This site on an ester cyclase from Pseudomonadota mixes several kinds of chemistry. Helices, strands and loops place greasy side chains beside charged ones and exposed backbone, and a nanobody must cover the first without stranding the polar groups. Every structure and outcome here is computed, and no binding has been measured.

Target: MLAPSWEDIPLAPGQAAGPEGIKPIIRMLAQAFPDVQIVVHDMIQELGRIAARAEISGTHLCEIFGIAPTGKKVSFRLHEFHVLEDGRLITTWHMEDWFGLFLQLGQFPPQA

Starting nanobody: QVQLVETGGGLVQAGGSLRLSCATSGFNIEDYNLGWYRQAPGKERELVASIFDTGSTPYADSVKGRFTISRDNAKNTISLEMNSLKPDDTAVYYCNIKDVYEINYHNWGQGTQVTVSS

Predicted starting complex, target first:
Amino acid sequence: MLAPSWEDIPLAPGQAAGPEGIKPIIRMLAQAFPDVQIVVHDMIQELGRIAARAEISGTHLCEIFGIAPTGKKVSFRLHEFHVLEDGRLITTWHMEDWFGLFLQLGQFPPQA
Amino acid sequence: QVQLVETGGGLVQAGGSLRLSCATSGFNIEDYNLGWYRQAPGKERELVASIFDTGSTPYADSVKGRFTISRDNAKNTISLEMNSLKPDDTAVYYCNIKDVYEINYHNWGQGTQVTVSS
Repeated sequence: MLAPSWEDIPLAPGQAAGPEGIKPIIRMLAQAFPDVQIVVHDMIQELGRIAARAEISGTHLCEIFGIAPTGKKVSFRLHEFHVLEDGRLITTWHMEDWFGLFLQLGQFPPQA
Repeated sequence: QVQLVETGGGLVQAGGSLRLSCATSGFNIEDYNLGWYRQAPGKERELVASIFDTGSTPYADSVKGRFTISRDNAKNTISLEMNSLKPDDTAVYYCNIKDVYEINYHNWGQGTQVTVSS
């Protein structure tokens, strides 16, 4: 559960702060990949902190990042660190393997 | 209690048509992303078509132009019209509800068998 003051770090371009700001990002992912899933492969929890090693997967069926739908099944990594206070997430540091995604979608090298 | 019931499956000749229906209860479907999936023997369940709460309707490349997903919010039903059926379309078809803000939330129906003979 996200605290009202929750910080998503970094924010995507145009993302508003806080729990309401992540909702358009989630909707964008779910529209581009209607079968999108996140699988947590590994998790370490200690003293109000959580580290998660996860993977995002789906089928690319709608435009995202200016890339027309390719129909390809993709899988790319998501690593997150969270800070908890009073049973709520107050901060999430996240890193997605966007380069891996773009390779699977045929975007690298750009001349291809 | 959320329930999803698929109907309309059966045996059909290649080139034929079927209309699948999914009756839903226990919630309003207009606030969810809705979909049809299929699973052939020995294969993973795959997305066939989706309809978003916004009305957008993406299709898998293998069915595009042949299948049409629709919804009737008043009747709480989701439909899949399947035309120009091929033997490769043979599978159990499932309807599905997904929360627009929870990536991993899915609610599945029981499935209906579609068999396309050559």

Numbering runs sequentially along each chain, not by an antibody scheme. Each candidate makes one swap in the binder's running best, initially the starting design.

## Candidate 1: I103Q

Problem: Binder Ile103, in CDR3, rests against target Ile26, Val36, Gln37 and Ile38. Is I103Q predicted to undermine what the running best does well?

Solution: Yes, it undermines it, and no reliable bound arrangement emerges. A polar amide probably suits this largely hydrophobic patch poorly. Ile103 stays.

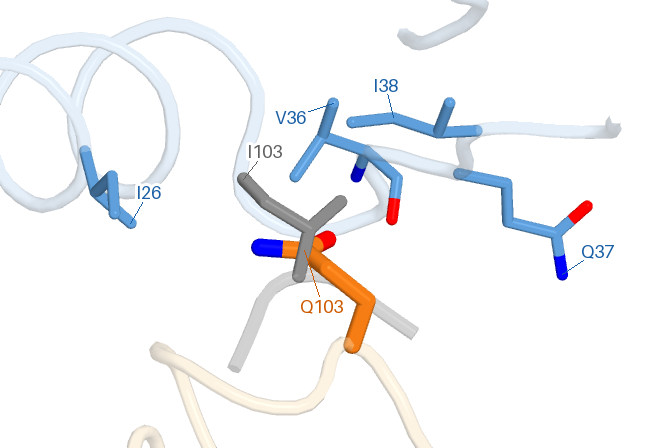
I103Q beside target Ile26, Val36, Gln37 and Ile38, with the old side chain gray, the new one orange and target residues blue. Each close-up shows one of several predicted models, with close polar atoms joined by dashes; some don't hold up in repeat predictions, and the text doesn't count them.

## Candidate 2: K98R

Problem: Binder Lys98, in CDR3, hydrogen-bonds to the backbone of target Val36. Is K98R likely to make the binder stickier?

Solution: Yes, likely stickier, and the swap is kept. Arg98 bonds to the backbone of both Pro34 and Val36 and leans against Val36. Its broad guanidinium group, with several hydrogen-bond donors, seems suited to bridging these loop carbonyls.

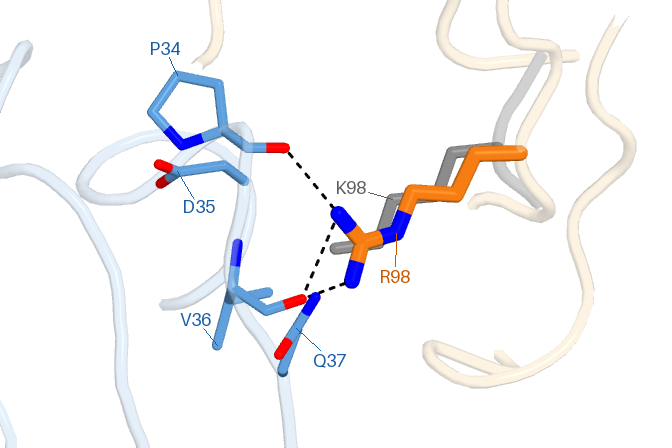
K98R with target Pro34, Asp35, Val36 and Gln37.

## Candidate 3: Y101R

Problem: Binder Tyr101, in CDR3, lies against the target's helical Lys23 and Arg27. Does Y101R sacrifice predicted binding strength?

Solution: Yes, a great deal, and the complex can no longer be modelled with confidence. Arginine probably brings repulsion between like charges where a ring could lie along the target's long side chains. Tyr101 stays.

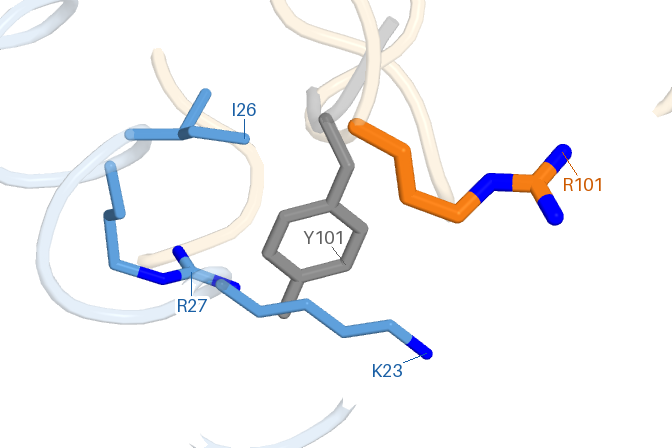
Y101R with target Lys23, Ile26 and Arg27.

## Candidate 4: I103D

Problem: Binder Ile103 now touches target Ile26, Val36 and Ile38. Does I103D raise, lower or preserve predicted binding?

Solution: It lowers it sharply and is dropped. Asp103 finds no lasting contact, although binder Val100 picks up target Ile26 and Ala30. Shedding water from a carboxylate to meet hydrocarbon is probably too costly.

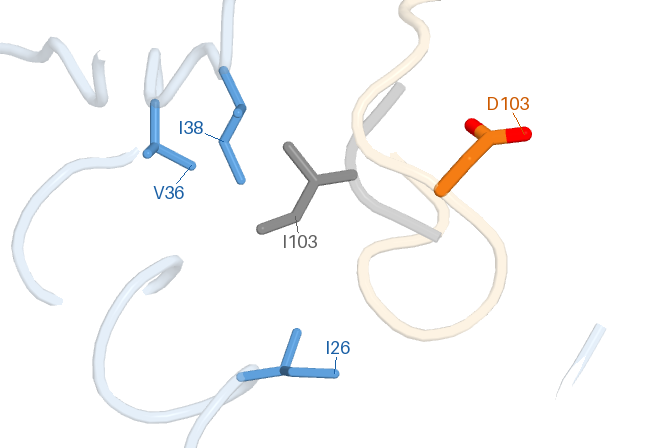
I103D with target Ile26, Val36 and Ile38.

## Candidate 5: T54S

Problem: Binder Thr54, in CDR2, only grazes target Arg27 and Gln31. After T54S, how well is the binder expected to bind?

Solution: Probably about as well as before, so Thr54 stays. Ser54 brushes Gln31, and binder Arg98 adds contact with target Asp35. Threonine's methyl group apparently contributes little at this edge.

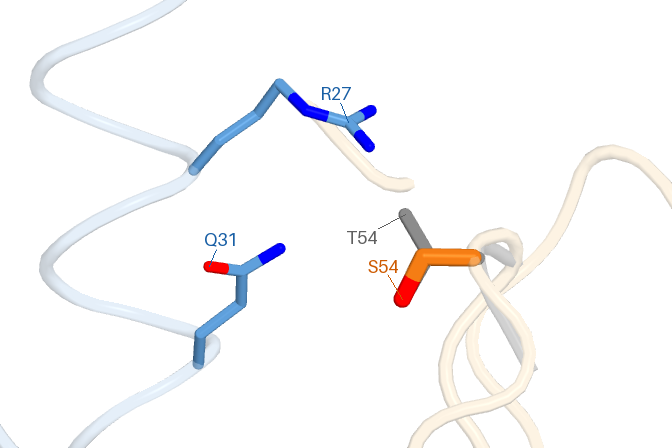
T54S with target Arg27 and Gln31.

## Candidate 6: N104F

Problem: Binder Asn104, in CDR3, lightly touches target Ile38. Is N104F predicted to undermine the running best's hold?

Solution: Yes, it undermines it and is discarded. Phe104 settles on nothing. Binder Phe52 gains target Cys62 but loses Ala30, while binder Tyr37 and Pro58 leave target Asp35 and Pro34, respectively. The bulky ring may shift the whole fit.

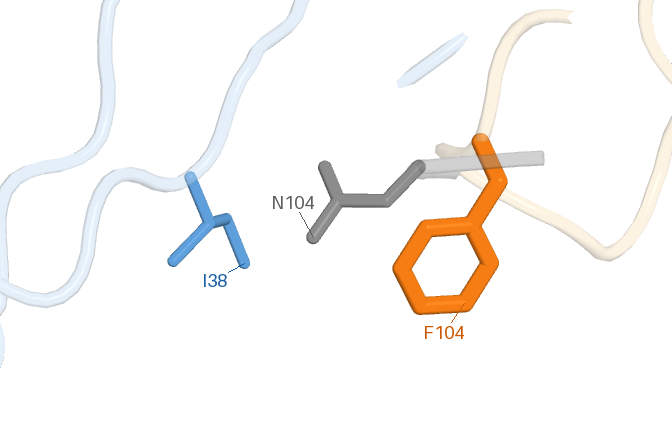
N104F with target Ile38.

## Candidate 7: H106N

Problem: Binder His106, in CDR3, has no persistent contact with the target. Is H106N likely to make the binder stickier?

Solution: Yes, likely stickier, and it joins K98R in the running best. Asn106 also stays clear of the target, so contacts do not explain the gain. An effect on loop shape is possible.

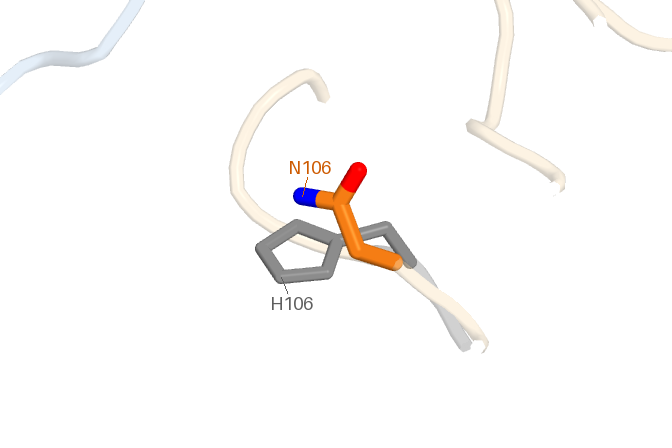
H106N, with no target residue near enough to draw.

## Candidate 8: P58K

Problem: Binder Pro58, in CDR2, nestles against target Pro34, Leu61 and Cys62. Does P58K sacrifice predicted binding strength?

Solution: Yes, strength is sacrificed, so Pro58 stays. Lys58 reaches Leu61 and Cys62 but misses Pro34. A compact, rigid ring probably fits this nonpolar surface better than a flexible, charged chain.

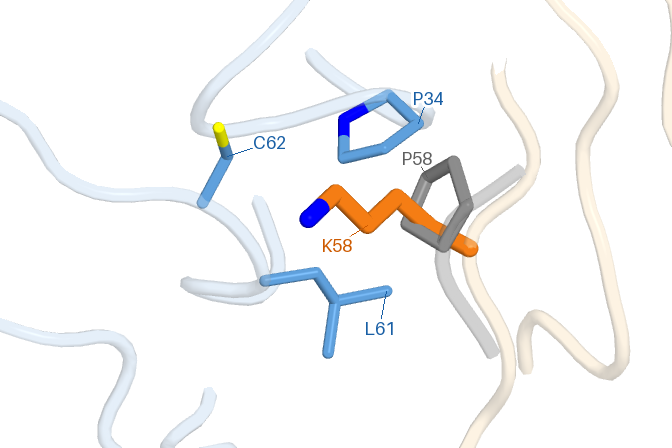
P58K with target Pro34, Leu61 and Cys62.

## Candidate 9: Y101T

Problem: Binder Tyr101 spans target Lys23 and Arg27. Does Y101T raise, lower or preserve predicted binding?

Solution: It lowers it greatly and is set aside. Thr101 reaches only Lys23; binder Ile103 gains target Ile26, and binder Phe52 loses target Ala30. Threonine is uncharged, so avoiding repulsion appears insufficient: the ring's reach probably matters too.

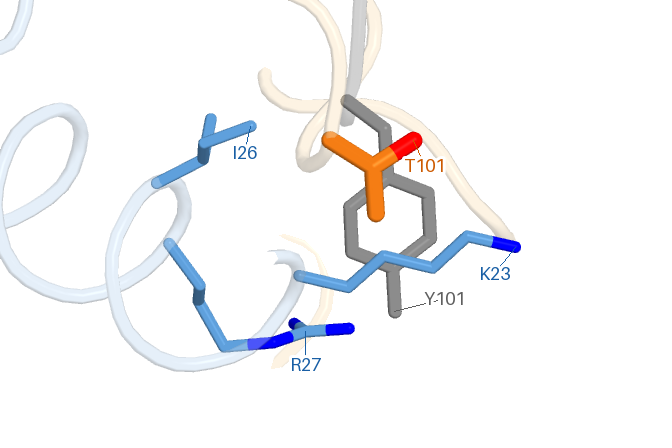
Y101T with target Lys23, Ile26 and Arg27.

## Candidate 10: I103L

Problem: In the running best, binder Ile103 sits on target Val36 and Ile38. After I103L, how well is the binder expected to bind?

Solution: Probably about as well as before, and Ile103 remains. Leu103 keeps Val36 and trades Ile38 for Ile26, while binder Val100 slips off target Arg27. Given the glutamine and aspartate results, hydrophobic character seems more important here than exact branching.

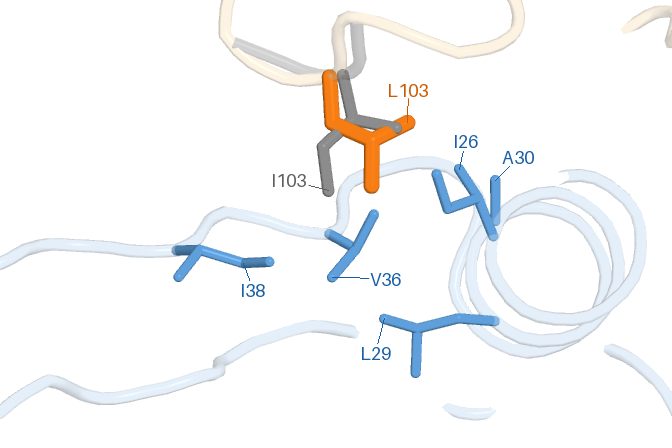
I103L with target Ile26, Leu29, Ala30, Val36 and Ile38.

## Candidate 11: R98V

Problem: Binder Arg98 hydrogen-bonds to the backbone of target Pro34 and Val36 and rests on Val36. Is R98V predicted to undermine the running best's hold?

Solution: Yes, severely, leaving no trustworthy model of the complex. Valine's side chain is short and has no donors, so it presumably cannot replace the backbone bonds that lysine and arginine make. Arg98 stays.

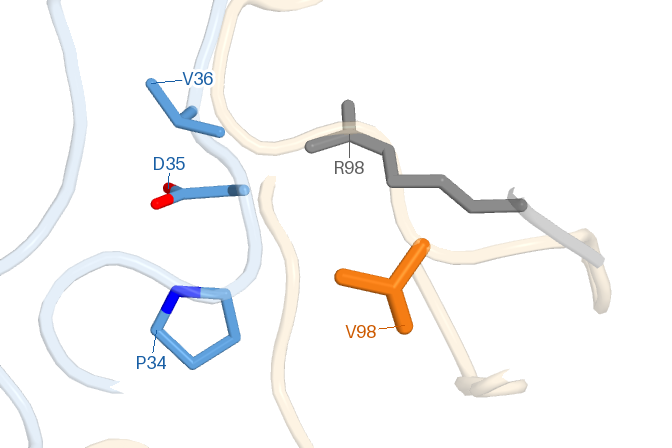
R98V laid onto the earlier design's pose, with target Pro34, Asp35 and Val36.

## Candidate 12: T54D

Problem: Binder Thr54 skims target Arg27 and Gln31. Is T54D likely to make the binder stickier?

Solution: No, likely unchanged, so it is not adopted. Asp54 does hydrogen-bond to Gln31, but at an exposed rim such a bond may merely replace one with water.

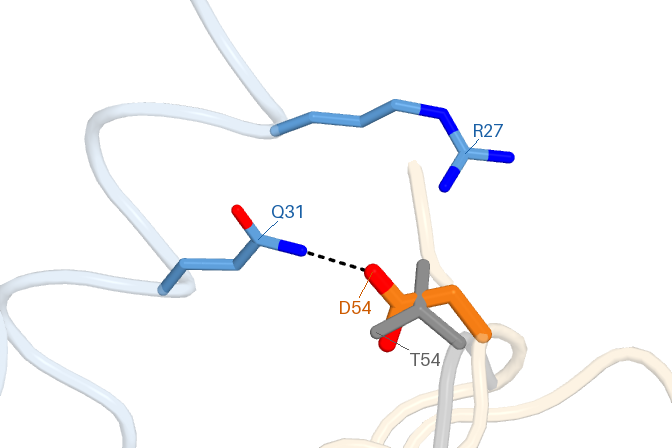
T54D with target Arg27 and Gln31.

## Candidate 13: Y101W

Problem: Binder Tyr101 covers target Lys23 and Arg27. Does Y101W sacrifice predicted binding strength?

Solution: Yes, though less than arginine or threonine does, and Tyr101 stays. Trp101 meets Lys23 and Ile26, but neither it nor binder Val100 holds target Arg27. An aromatic ring seems helpful, with tyrosine's shape and hydroxyl perhaps the closer match.

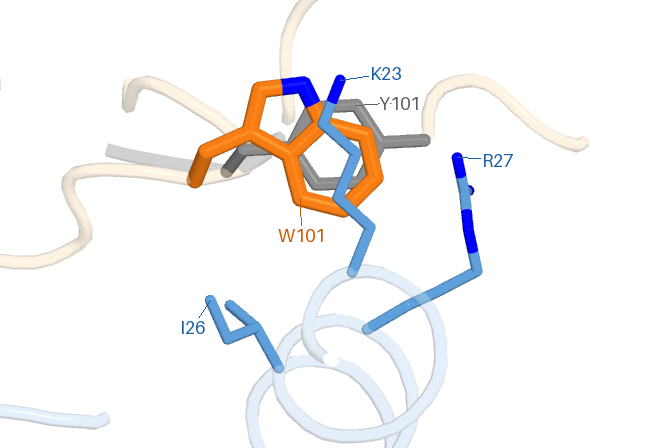
Y101W with target Lys23, Ile26 and Arg27.

## Candidate 14: F52D

Problem: Binder Phe52, in CDR2, lies over target Ala30, Gln31 and Pro34. Does F52D raise, lower or preserve predicted binding?

Solution: It roughly preserves it, and Phe52 remains. Asp52 makes no stable contact, and binder Arg98 loses its bond to target Pro34. Those losses leave the level outcome unexplained, but suggest that the ring contributes less than its position implies.

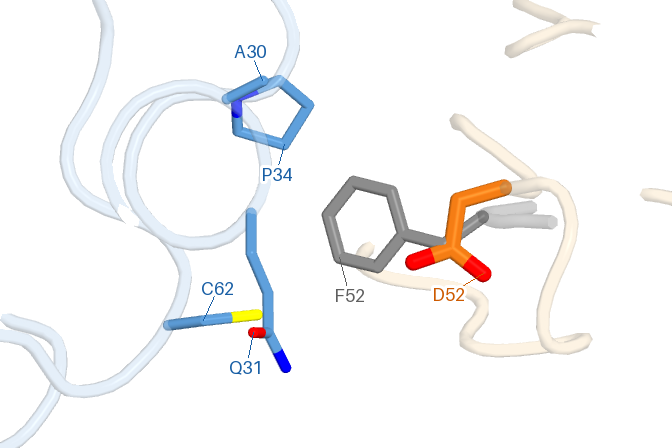
F52D with target Ala30, Gln31, Pro34 and Cys62.

## Candidate 15: F52L

Problem: Binder Phe52 still touches target Ala30, Gln31 and Pro34. After F52L, how well is the binder expected to bind?

Solution: Probably about as well as before, so the running best stands. Leu52 retains Gln31 and Pro34. Binder Asn33 gains a hydrogen bond to the backbone of target Ala30, while binder Pro58 leaves target Pro34. Position 52 appears tolerant.

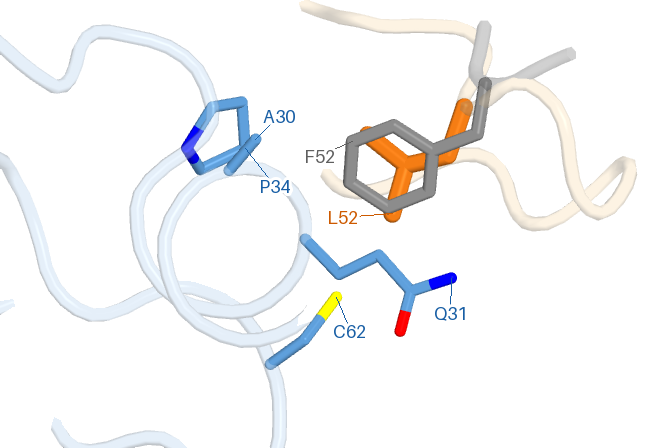
F52L with target Ala30, Gln31, Pro34 and Cys62.

## Candidate 16: S56G

Problem: Binder Ser56, in CDR2, makes no regular contact with the target. Is S56G predicted to undermine what the running best does well?

Solution: No, it builds on it and is kept. Gly56 makes no contact either, but binder Thr54 now hydrogen-bonds to target Gln31, binder Phe52 exchanges target Ala30 for Cys62, and binder Val100 leaves target Arg27. Glycine's backbone freedom may let CDR2 settle differently.

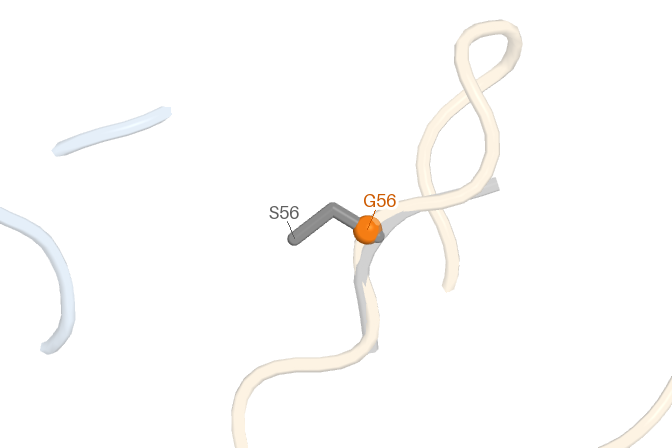
S56G, with no target residue near enough to draw.

## What this target wants

The best design overall is K98R+H106N+S56G, predicted to bind far better than the start and with a confidently modelled interface.

Final nanobody: QVQLVETGGGLVQAGGSLRLSCATSGFNIEDYNLGWYRQAPGKERELVASIFDTGGTPYADSVKGRFTISRDNAKNTISLEMNSLKPDDTAVYYCNIRDVYEINYNNWGQGTQVTVSS

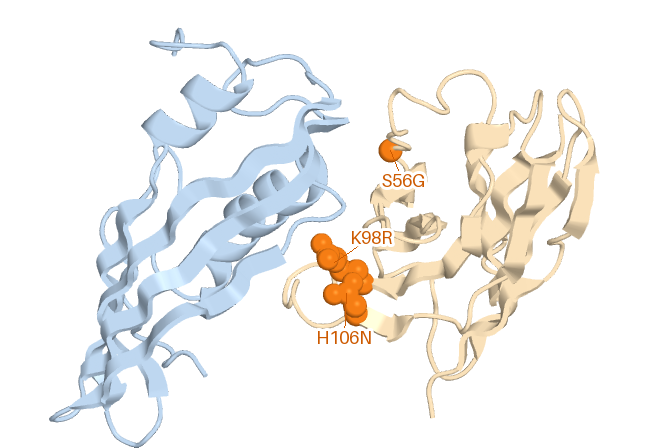
The final complex, with the target pale blue, the binder pale orange and side chains that differ from the start as orange spheres.

The predictions favor an interface carried by three CDR3 positions. Binder position 98 wants a long hydrogen-bond donor, best arginine, for the backbone of target Pro34 and Val36. Position 101 wants tyrosine, which ends up against target Lys23, Ile26 and Arg27 and hydrogen-bonded to Arg27. Position 103 wants isoleucine or leucine on the hydrophobic patch around target Val36.

In support, the models favor binder Pro58 against target Pro34 and Cys62, and binder Asn104, which finally bonds to the backbone of target Ile38. Binder Gly56 and Asn106 seem to help indirectly, while positions 52 and 54 tolerate the swaps tried. Binder Asp53's salt bridge with target Arg27 and the contacts of framework Tyr37 and Leu47 with the target's Pro34–Asp35 loop go untested.

The predictions argue against valine at binder position 98, arginine, threonine or even tryptophan at 101, polar or charged side chains at 103, a bulky ring at 104 and lysine at 58.